# Side-chain replacements in a minibinder against a bacterial acetyltransferase

The starting design was a 68-residue minibinder that laid its second and third helices, and the loop between them, against bacterial 2,3,4,5-tetrahydropyridine-2,6-dicarboxylate N-acetyltransferase. All structures and binding outcomes here were predicted by computation, and none was measured.

Target sequence: MLHDFNNINPELGEKVFMAEGCHIIGKVTIEEKSSIWFGAVLRGDDNYIKVGKGTNIQDNVVIHVSRDTNPTIIGNYVTVGHSAIIHGATIGDNCLIGMGSIIMDGCVIGKNTIIGAGSLVTGDKKIPEGVLCLGSPAKVVRKLSENEIKKINESAEHYIKLAETYYNK

Starting design: MSKFLKYLAEKMKQAKDQRQYDYFLGVFDLYDNGIDYTEDAMEIQADMLIEFYGYTEELGQEFKDNHN

The two are predicted to dock like this:
């Protein structure tokens, strides 16, 4: 469901899928072919949220912001797994944010990166591009192969096709 | 289904809460799609599960037994 905040309404691009029970509030921009799944909450009240194209925000994900200091910016073809929390962080293109992970304020996740399931990326961390990062607190484990980076993109493409199934029913 | 996928599916079935379920589902989905990071991070995963998800230290041996 879309909600305004102080007369600011979310802006959705072409073919954005919204599942029942999701809530998108205020200063939120979601670009084309992205999908917001069941129970997800994107709250752009104290600052803004930007979601790139072809990105999937899965079931029960929570995205919020830091007042005045940190918006949340999520790039293109990103997969944000079930129940992840992204709070005031920047996520590069073609990342996979593992289920149940927490990305704290001021973090920057480089493109083509996997944050493993259940990880905690503590505040202000700068994660390089093209790596596997895992743990609580998270640390860089290794570089990803080119094939692994391709498989991250395939995951996002899968969700675009999956959303089309719901959209066209 | 591989031995490890069956193990992960069984852990999801045995999960006592949504956090446990989602953890193993996340590992299952990546592994099923050809991204196996358990080989490189088995001890980190075991430590997380013991410290934050209510599992015991025997989990590390379970991963080894069922991943290989």
């Amino acid at each position: 469901m879309l909600h305004d905040f102080n007369n600011i309404n979310p802006e959705l691009g072409e073919k954005v899928f919204m599942a029942e029970g999701c809530h998108i509030i205020g200063k939120v921009t979601i670009e084309e072919k992205s999908s917001i799944w069941f129970g997800a909450v994107l709250r752009g009240d104290d600052n803004y949220i930007k979601v790139g194209k072809g990105t999937n925000i899965q079931d029960n994900v929570v995205i919020h912001v830091s007042r005045d200091t940190n918006p949340t910016i999520i790039g293109n073809y990103v997969t944000v797994g079930h129940s992840a929390i992204i709070h005031g962080a920047t996520i590069g293109d073609n990342c996979l944010i593992g289920m149940g992970s927490i990305i704290m304020d001021g973090c920057v996740i480089g493109k083509n990166t996997i944050i493993g399931a259940g990880s905690l990326v503590t505040g202000d961390k700068k994660i390089p591009e093209g790596v596997l990062c895992l743990g609580s607190p998270a640390k860089v484990v290794r570089k990803l192969s080119e094939n692994e980076i391709k498989k991250i993109n395939e995951s996002a493409e899968h969700y675009i096709k999956l959303a089309e199934t719901y959209y066209n029913k | 289904m591989s031995k490890f996928l069956k193990y992960l599916a069984e852990k999801m079935k045995q999960a006592k809460d949504q956090r446990q379920y989602d953890y193993f589902l996340g590992v299952f989905d990546l592994y099923d799609n050809g991204i196996d990071y358990t080989e490189d991070a088995m001890e980190i995963q075991a430590d997380m599960l013991i410290e934050f998800y209510g599992y015991t230290e025997e989990l590390g041996q379970e991963f080894k037994d069922n991943h290989n």

On binder helix 2, Tyr23 rested against target Ala117 and Gly118, Leu25 against target Met99, and Leu30 against target Leu96. The binder's loop brought Ile35 to target Ile114 and Lys151, and Tyr37 to target Gly116, Leu132 and Leu134. From helix 3, Ile44, Met48 and Phe52 covered the target's stretch from Leu134 to Ser136. Polar links included a hydrogen bond from binder Asp22 to target Ser83 and a salt bridge from binder Asp40 to target Arg142.

Each round made replacements in the reference, meaning the best binder design so far.

## Round 1: D36K+M48N

D36K+M48N was likely a large setback for predicted binding. Binder Met48 had covered target Gly118, Leu134 and Gly135, while binder Asp36 grazed target Arg142. The variant could not be placed reliably. Asparagine, shorter and polar, may have left that patch uncovered, and lysine may have repelled the arginine.

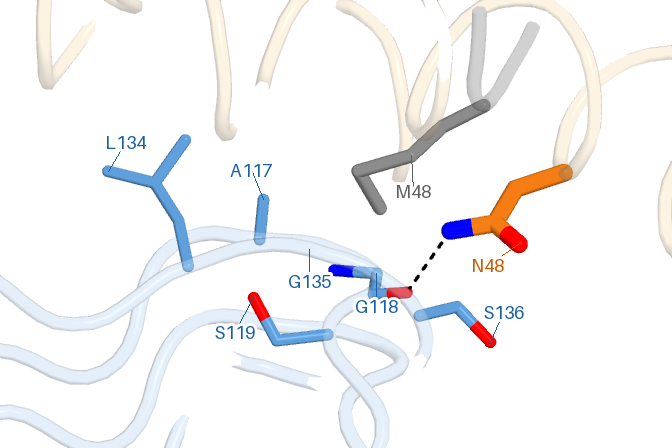
M48N near target Gly118, Leu134 and Gly135, with the old side chain gray, the new one orange and target residues blue. In every panel, a dashed line is a polar contact in that particular model; some don't hold up in repeat predictions, and the text doesn't count them.

## Round 2: D36N+M48H

D36N+M48H raised a flag for a possible large loss of predicted affinity. No dependable binding arrangement emerged, although binder position 36 now brought no positive charge toward target Arg142. Repulsion alone therefore could not explain both rounds. Losing the aspartate or the flexible, nonpolar Met48 was a plausible common cause.

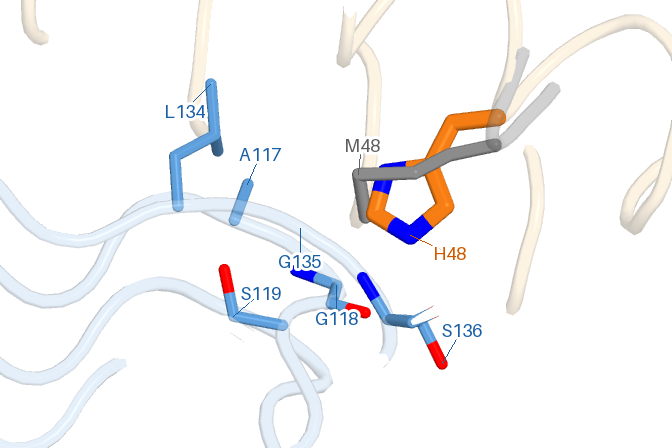
M48H laid onto the earlier pose, near target Gly118, Leu134 and Gly135.

## Round 3: N33P+I35S

Judged against the reference, N33P+I35S was predicted to bind far more weakly. Binder Asn33 had made a backbone hydrogen bond with target Lys151, and binder Ile35 had leaned on that lysine and target Ile114. The variant's placement was uncertain. Proline could have distorted the end of helix 2, while serine offered little of isoleucine's hydrophobic surface.

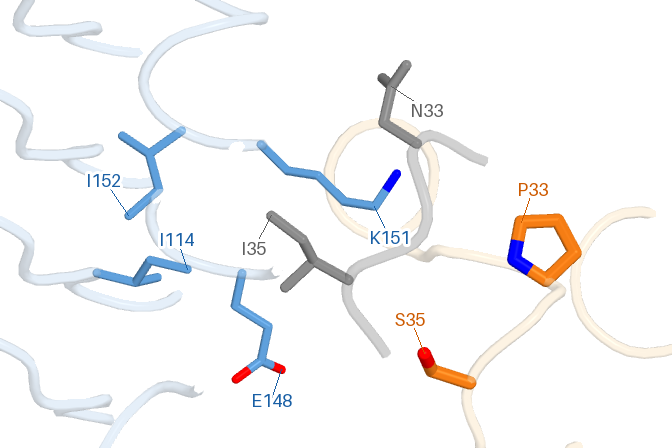
N33P+I35S laid onto the earlier pose, near target Ile114, Glu148 and Lys151.

## Round 4: Y37Q+I44F

Y37Q+I44F was likely a major step back in modelled binding. Binder Tyr37 had combined ring packing with a hydrogen bond to the backbone of target Ala117, and binder Ile44 had met target Leu134. No convincing complex was found. Glutamine can hydrogen-bond but lacks a broad ring, and phenylalanine may have crowded the leucine.

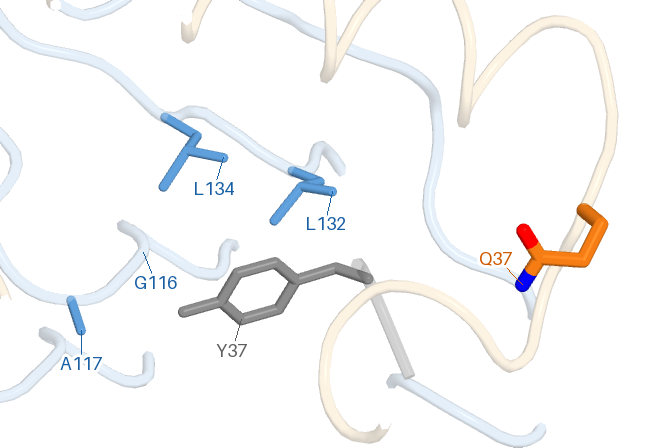
Y37Q laid onto the earlier pose, with target Gly116, Ala117, Leu132 and Leu134.

## Round 5: L25I+D40L

The flag on L25I+D40L was a possible steep drop in computed affinity. Leucine at binder position 40 could not keep the salt bridge to target Arg142. Isoleucine at 25, branching closer to the backbone, may have fitted target Met99 less well. With no trustworthy pose, neither explanation could be checked.

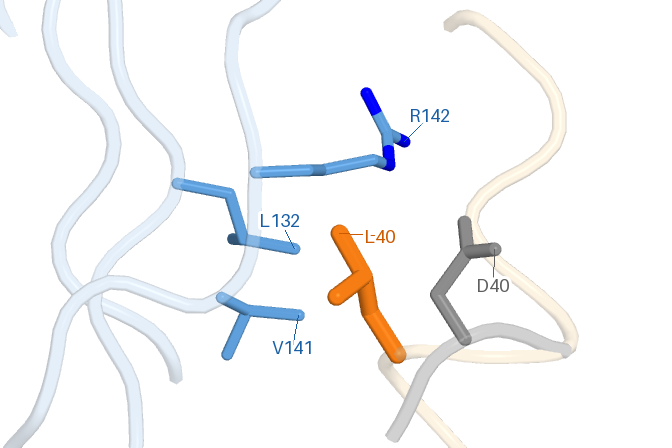
D40L laid onto the earlier pose, beside target Leu132, Val141 and Arg142.

## Round 6: L30A+Y53F

Compared with the reference, L30A+Y53F gave greatly diminished predicted binding. Binder Leu30 had sat against target Leu96, whereas binder Tyr53 only brushed target Gly118. The variant found no clear seat. Alanine plausibly left a hydrophobic gap, though loss of the tyrosine hydroxyl could also have mattered.

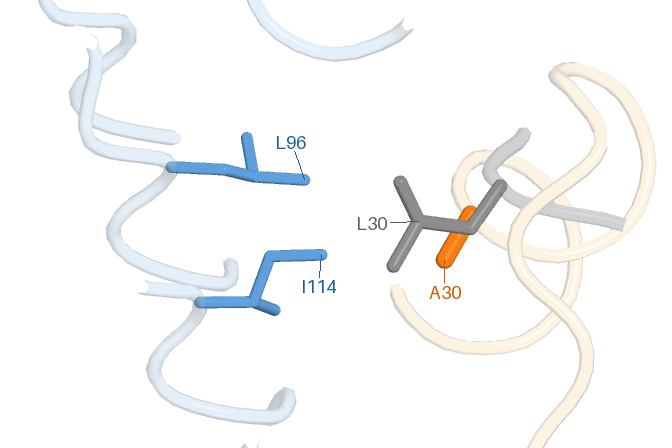
L30A beside target Leu96 and Ile114.

## Round 7: D22R+L30P

D22R+L30P was likely a severe setback in the predictions. It replaced the binder's partners for target Ser83 and Leu96, and the docking became unreliable. Proline lacks the backbone hydrogen that a helix uses for bonding and may have disrupted helix 2. Arginine also reversed the charge at binder position 22.

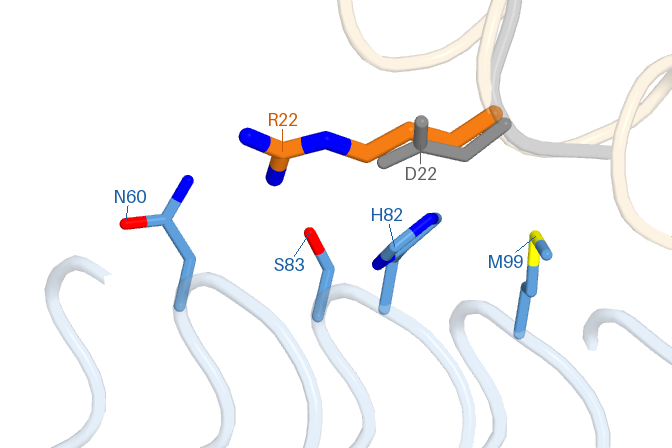
D22R laid onto the earlier pose, near target Asn60, His82, Ser83 and Met99.

## Round 8: D22Y+D36E

D22Y+D36E was flagged for a possible large fall in predicted affinity. A bulky ring replaced the small acid that had bonded to target Ser83, and the acid near target Arg142 grew by one carbon. The new contacts were unresolved. Tyrosine was the more drastic change, but its effect was not isolated.

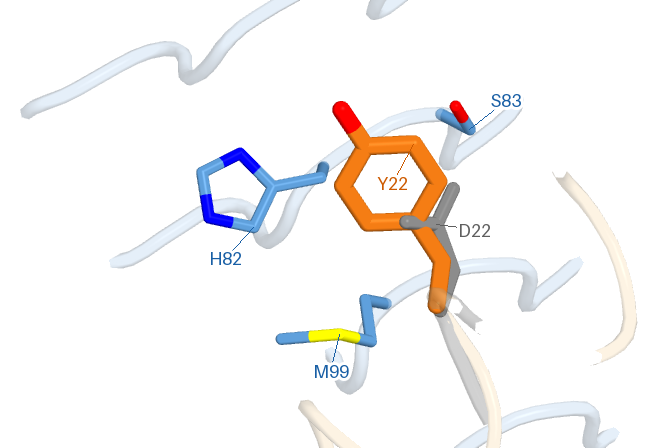
D22Y near target His82, Ser83 and Met99.

## Round 9: G26Y+D40W

Against the reference, G26Y+D40W conferred much weaker modelled binding. Binder Gly26 had lain just within reach of target Met99, and a tyrosine there may have held helix 2 off the surface. Tryptophan meanwhile removed the charge that paired with target Arg142. The variant had no credible pose.

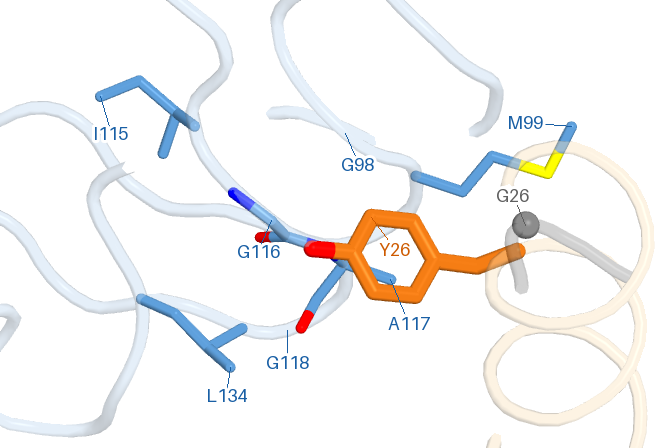
G26Y laid onto the earlier pose, among target Met99, Gly116, Ala117 and Gly118.

## Round 10: A41R+Q45I

A41R+Q45I was likely a large step down in predicted binding. Binder Ala41 and Gln45 had only skimmed target Leu134, so lost contacts hardly explained why the variant could not be positioned. A long, charged arginine may have been difficult to accommodate beside that nonpolar strand residue.

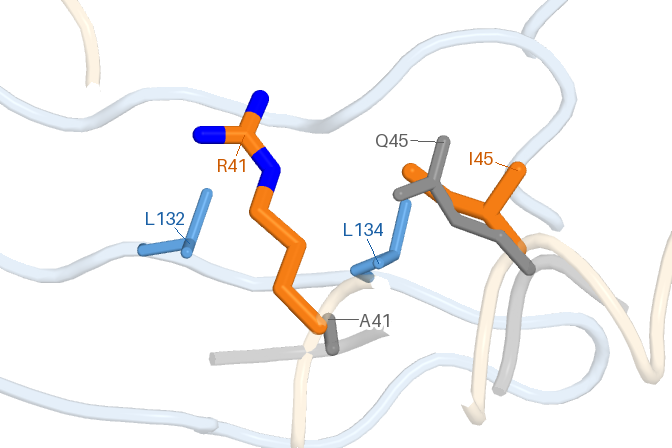
A41R+Q45I laid onto the earlier pose, beside target Leu132 and Leu134.

## Round 11: D22A+L25F

D22A+L25F drew a flag for a possible major loss of computed affinity. Alanine could not reproduce the aspartate's hydrogen bond to target Ser83, and phenylalanine put a rigid ring where leucine had met target Met99. Either might account for the lack of a well-defined complex.

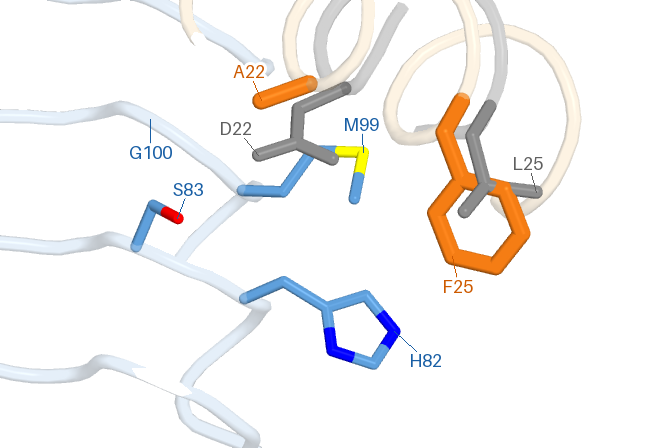
D22A+L25F near target His82, Ser83, Met99 and Gly100.

## Round 12: L25F+G26L

Judged against the reference, L25F+G26L was expected to bind far less well. Both replacements added bulk to the binder surface facing target Met99, and no reliable placement followed, perhaps because of crowding. The starting design remained the reference, with no replacement yet carried forward.

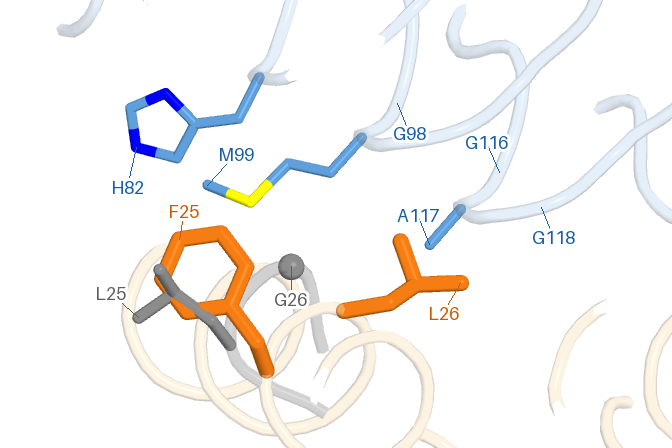
L25F+G26L laid onto the earlier pose, near target His82, Met99 and Ala117.

## Round 13: D40E+F52H

D40E+F52H was likely a large improvement in predicted binding, and it became the reference. Binder Glu40 kept its negative charge but lay against target Val141, giving up the salt bridge to Arg142. Binder His52 retained the contact with target Ser136. Elsewhere, binder Leu30 reached target Ile114, while binder Asp22, Tyr23 and Ile35 lost their links to target Ser83, Gly118 and Lys151, respectively.

Glutamate's extra carbon may have helped it reach the valine, and a more polar ring may have suited the serine, but neither could be credited alone. The salt bridge and the Ser83 hydrogen bond both appeared dispensable in this arrangement.

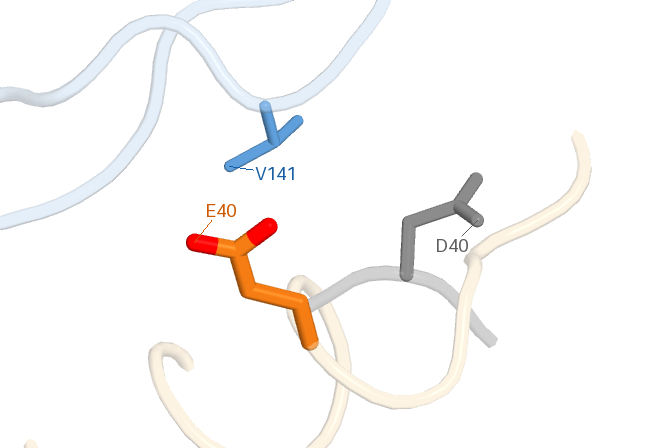
D40E beside target Val141, with the old binder laid onto the new pose.

## Round 14: Q45M+Y53Q

The flag on Q45M+Y53Q was a possible loss of predicted affinity. In the new reference, binder Gln45 rested on target Leu134, but methionine only grazed it. Binder Gln53 lost the tyrosine's light touch on target Gly118, and binder His52 left target Ser136. Binder Tyr23 and Tyr37 gained packing on target Gly118 and Leu134, respectively, apparently without compensating. A more hydrophobic side chain had not meant closer packing, and the pair was dropped.

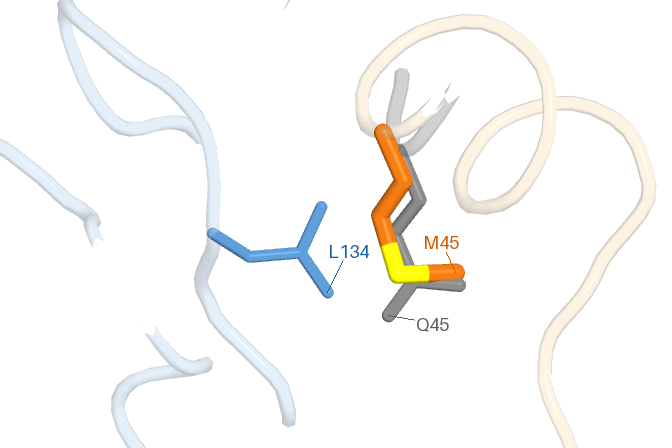
Q45M beside target Leu134.

## Round 15: G26S+N68Q

Relative to the reference, G26S+N68Q gave sharply diminished predicted binding. Binder Gly26 had lightly touched target Met99 and Ala117, while the terminal Asn68 had no lasting target contact. The variant lacked a dependable pose and was not kept. Position 26 was the likelier cause, suggesting that even serine was too large there.

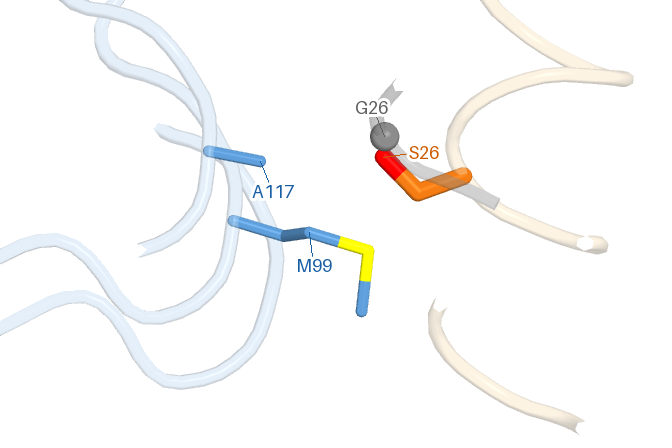
G26S near target Met99 and Ala117.

## Round 16: D29E+N33M

D29E+N33M was likely an improvement in modelled binding, and both replacements joined the reference. Binder Asn33 had by now only brushed target Lys151, whereas Met33 settled against both that lysine and target Leu96. Binder position 29 stayed at the fringe of target Met99. Methionine's flexible, nonpolar chain plausibly suited the leucine and the lysine's hydrocarbon stem, though glutamate, which favors helices more than aspartate does, may also have helped.

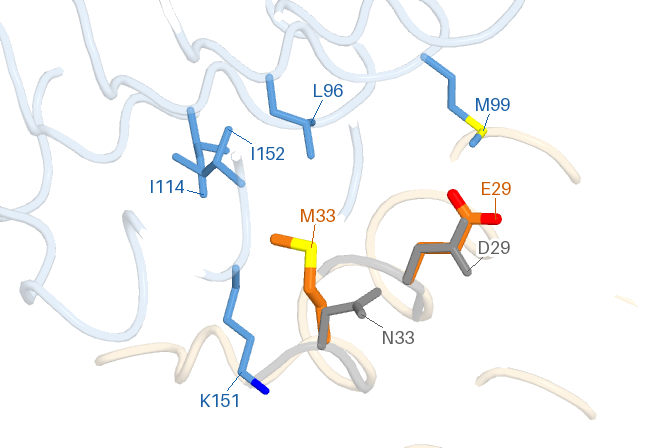
D29E+N33M with target Leu96, Met99, Ile114 and Lys151.

## Round 17: L30F+E40F

L30F+E40F raised a flag for a possible large loss of predicted affinity. Binder Phe30 kept the contacts with target Leu96 and Ile114 and added Gly98 and Gly116. Binder Phe40 pressed on target Val141, which Glu40 only grazed in this reference, and binder Ala41 joined it there. These added contacts did not explain the result. The rings may have strained the fit, and neither was retained.

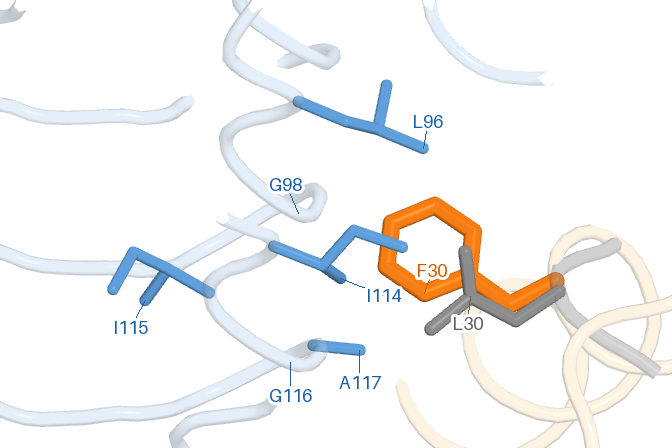
L30F among target Leu96, Gly98, Ile114 and Gly116.

## The final design

The best design was the round 16 variant, carrying D29E+N33M+D40E+F52H. It ranked far above the start in predicted binding, and its interface was modelled with confidence.

Final sequence: MSKFLKYLAEKMKQAKDQRQYDYFLGVFELYDMGIDYTEEAMEIQADMLIEHYGYTEELGQEFKDNHN

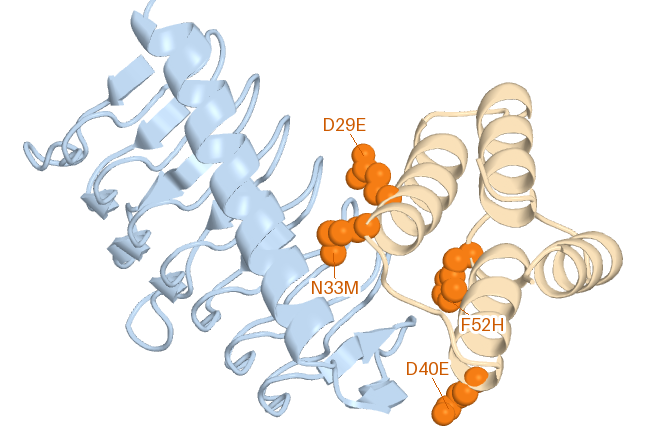
The whole final complex, with the target pale blue, the binder pale orange and the side chains of D29E+N33M+D40E+F52H as orange spheres.

## What this target wants from a binder

The predictions favored aliphatic side chains over the target's Leu96 and Ile114 patch. Binder Leu30 met both, Met33 spanned target Leu96 and Lys151, and Ile35 met target Ile114 and Glu148. Earlier in helix 2, binder Tyr23 and Leu25 covered target Ala117 and Met99. Glycine seemed best at binder position 26, since every variant with a side chain there fared far worse.

On helix 3, the favored design placed Ile44 and Gln45 against target Leu134, and a flexible Met48 across target Gly118, Gly135 and Ser136. Glutamate at binder position 40 and histidine at 52, the latter against target Ser136, were favored as a pair. In the loop, binder Asp36 made a backbone hydrogen bond with target Arg142, while binder Tyr37 was no longer among the main contacts.

The predictions argued against proline in helix 2, shrinking or enlarging binder Leu30, polar replacements for binder Ile35 or Met48, and hydrophobic residues at binder position 40. Because replacements always came in pairs, each of these preferences remains an inference. Overall, the predictions favored side chains sized to the surface they faced, and extra contact alone was not enough.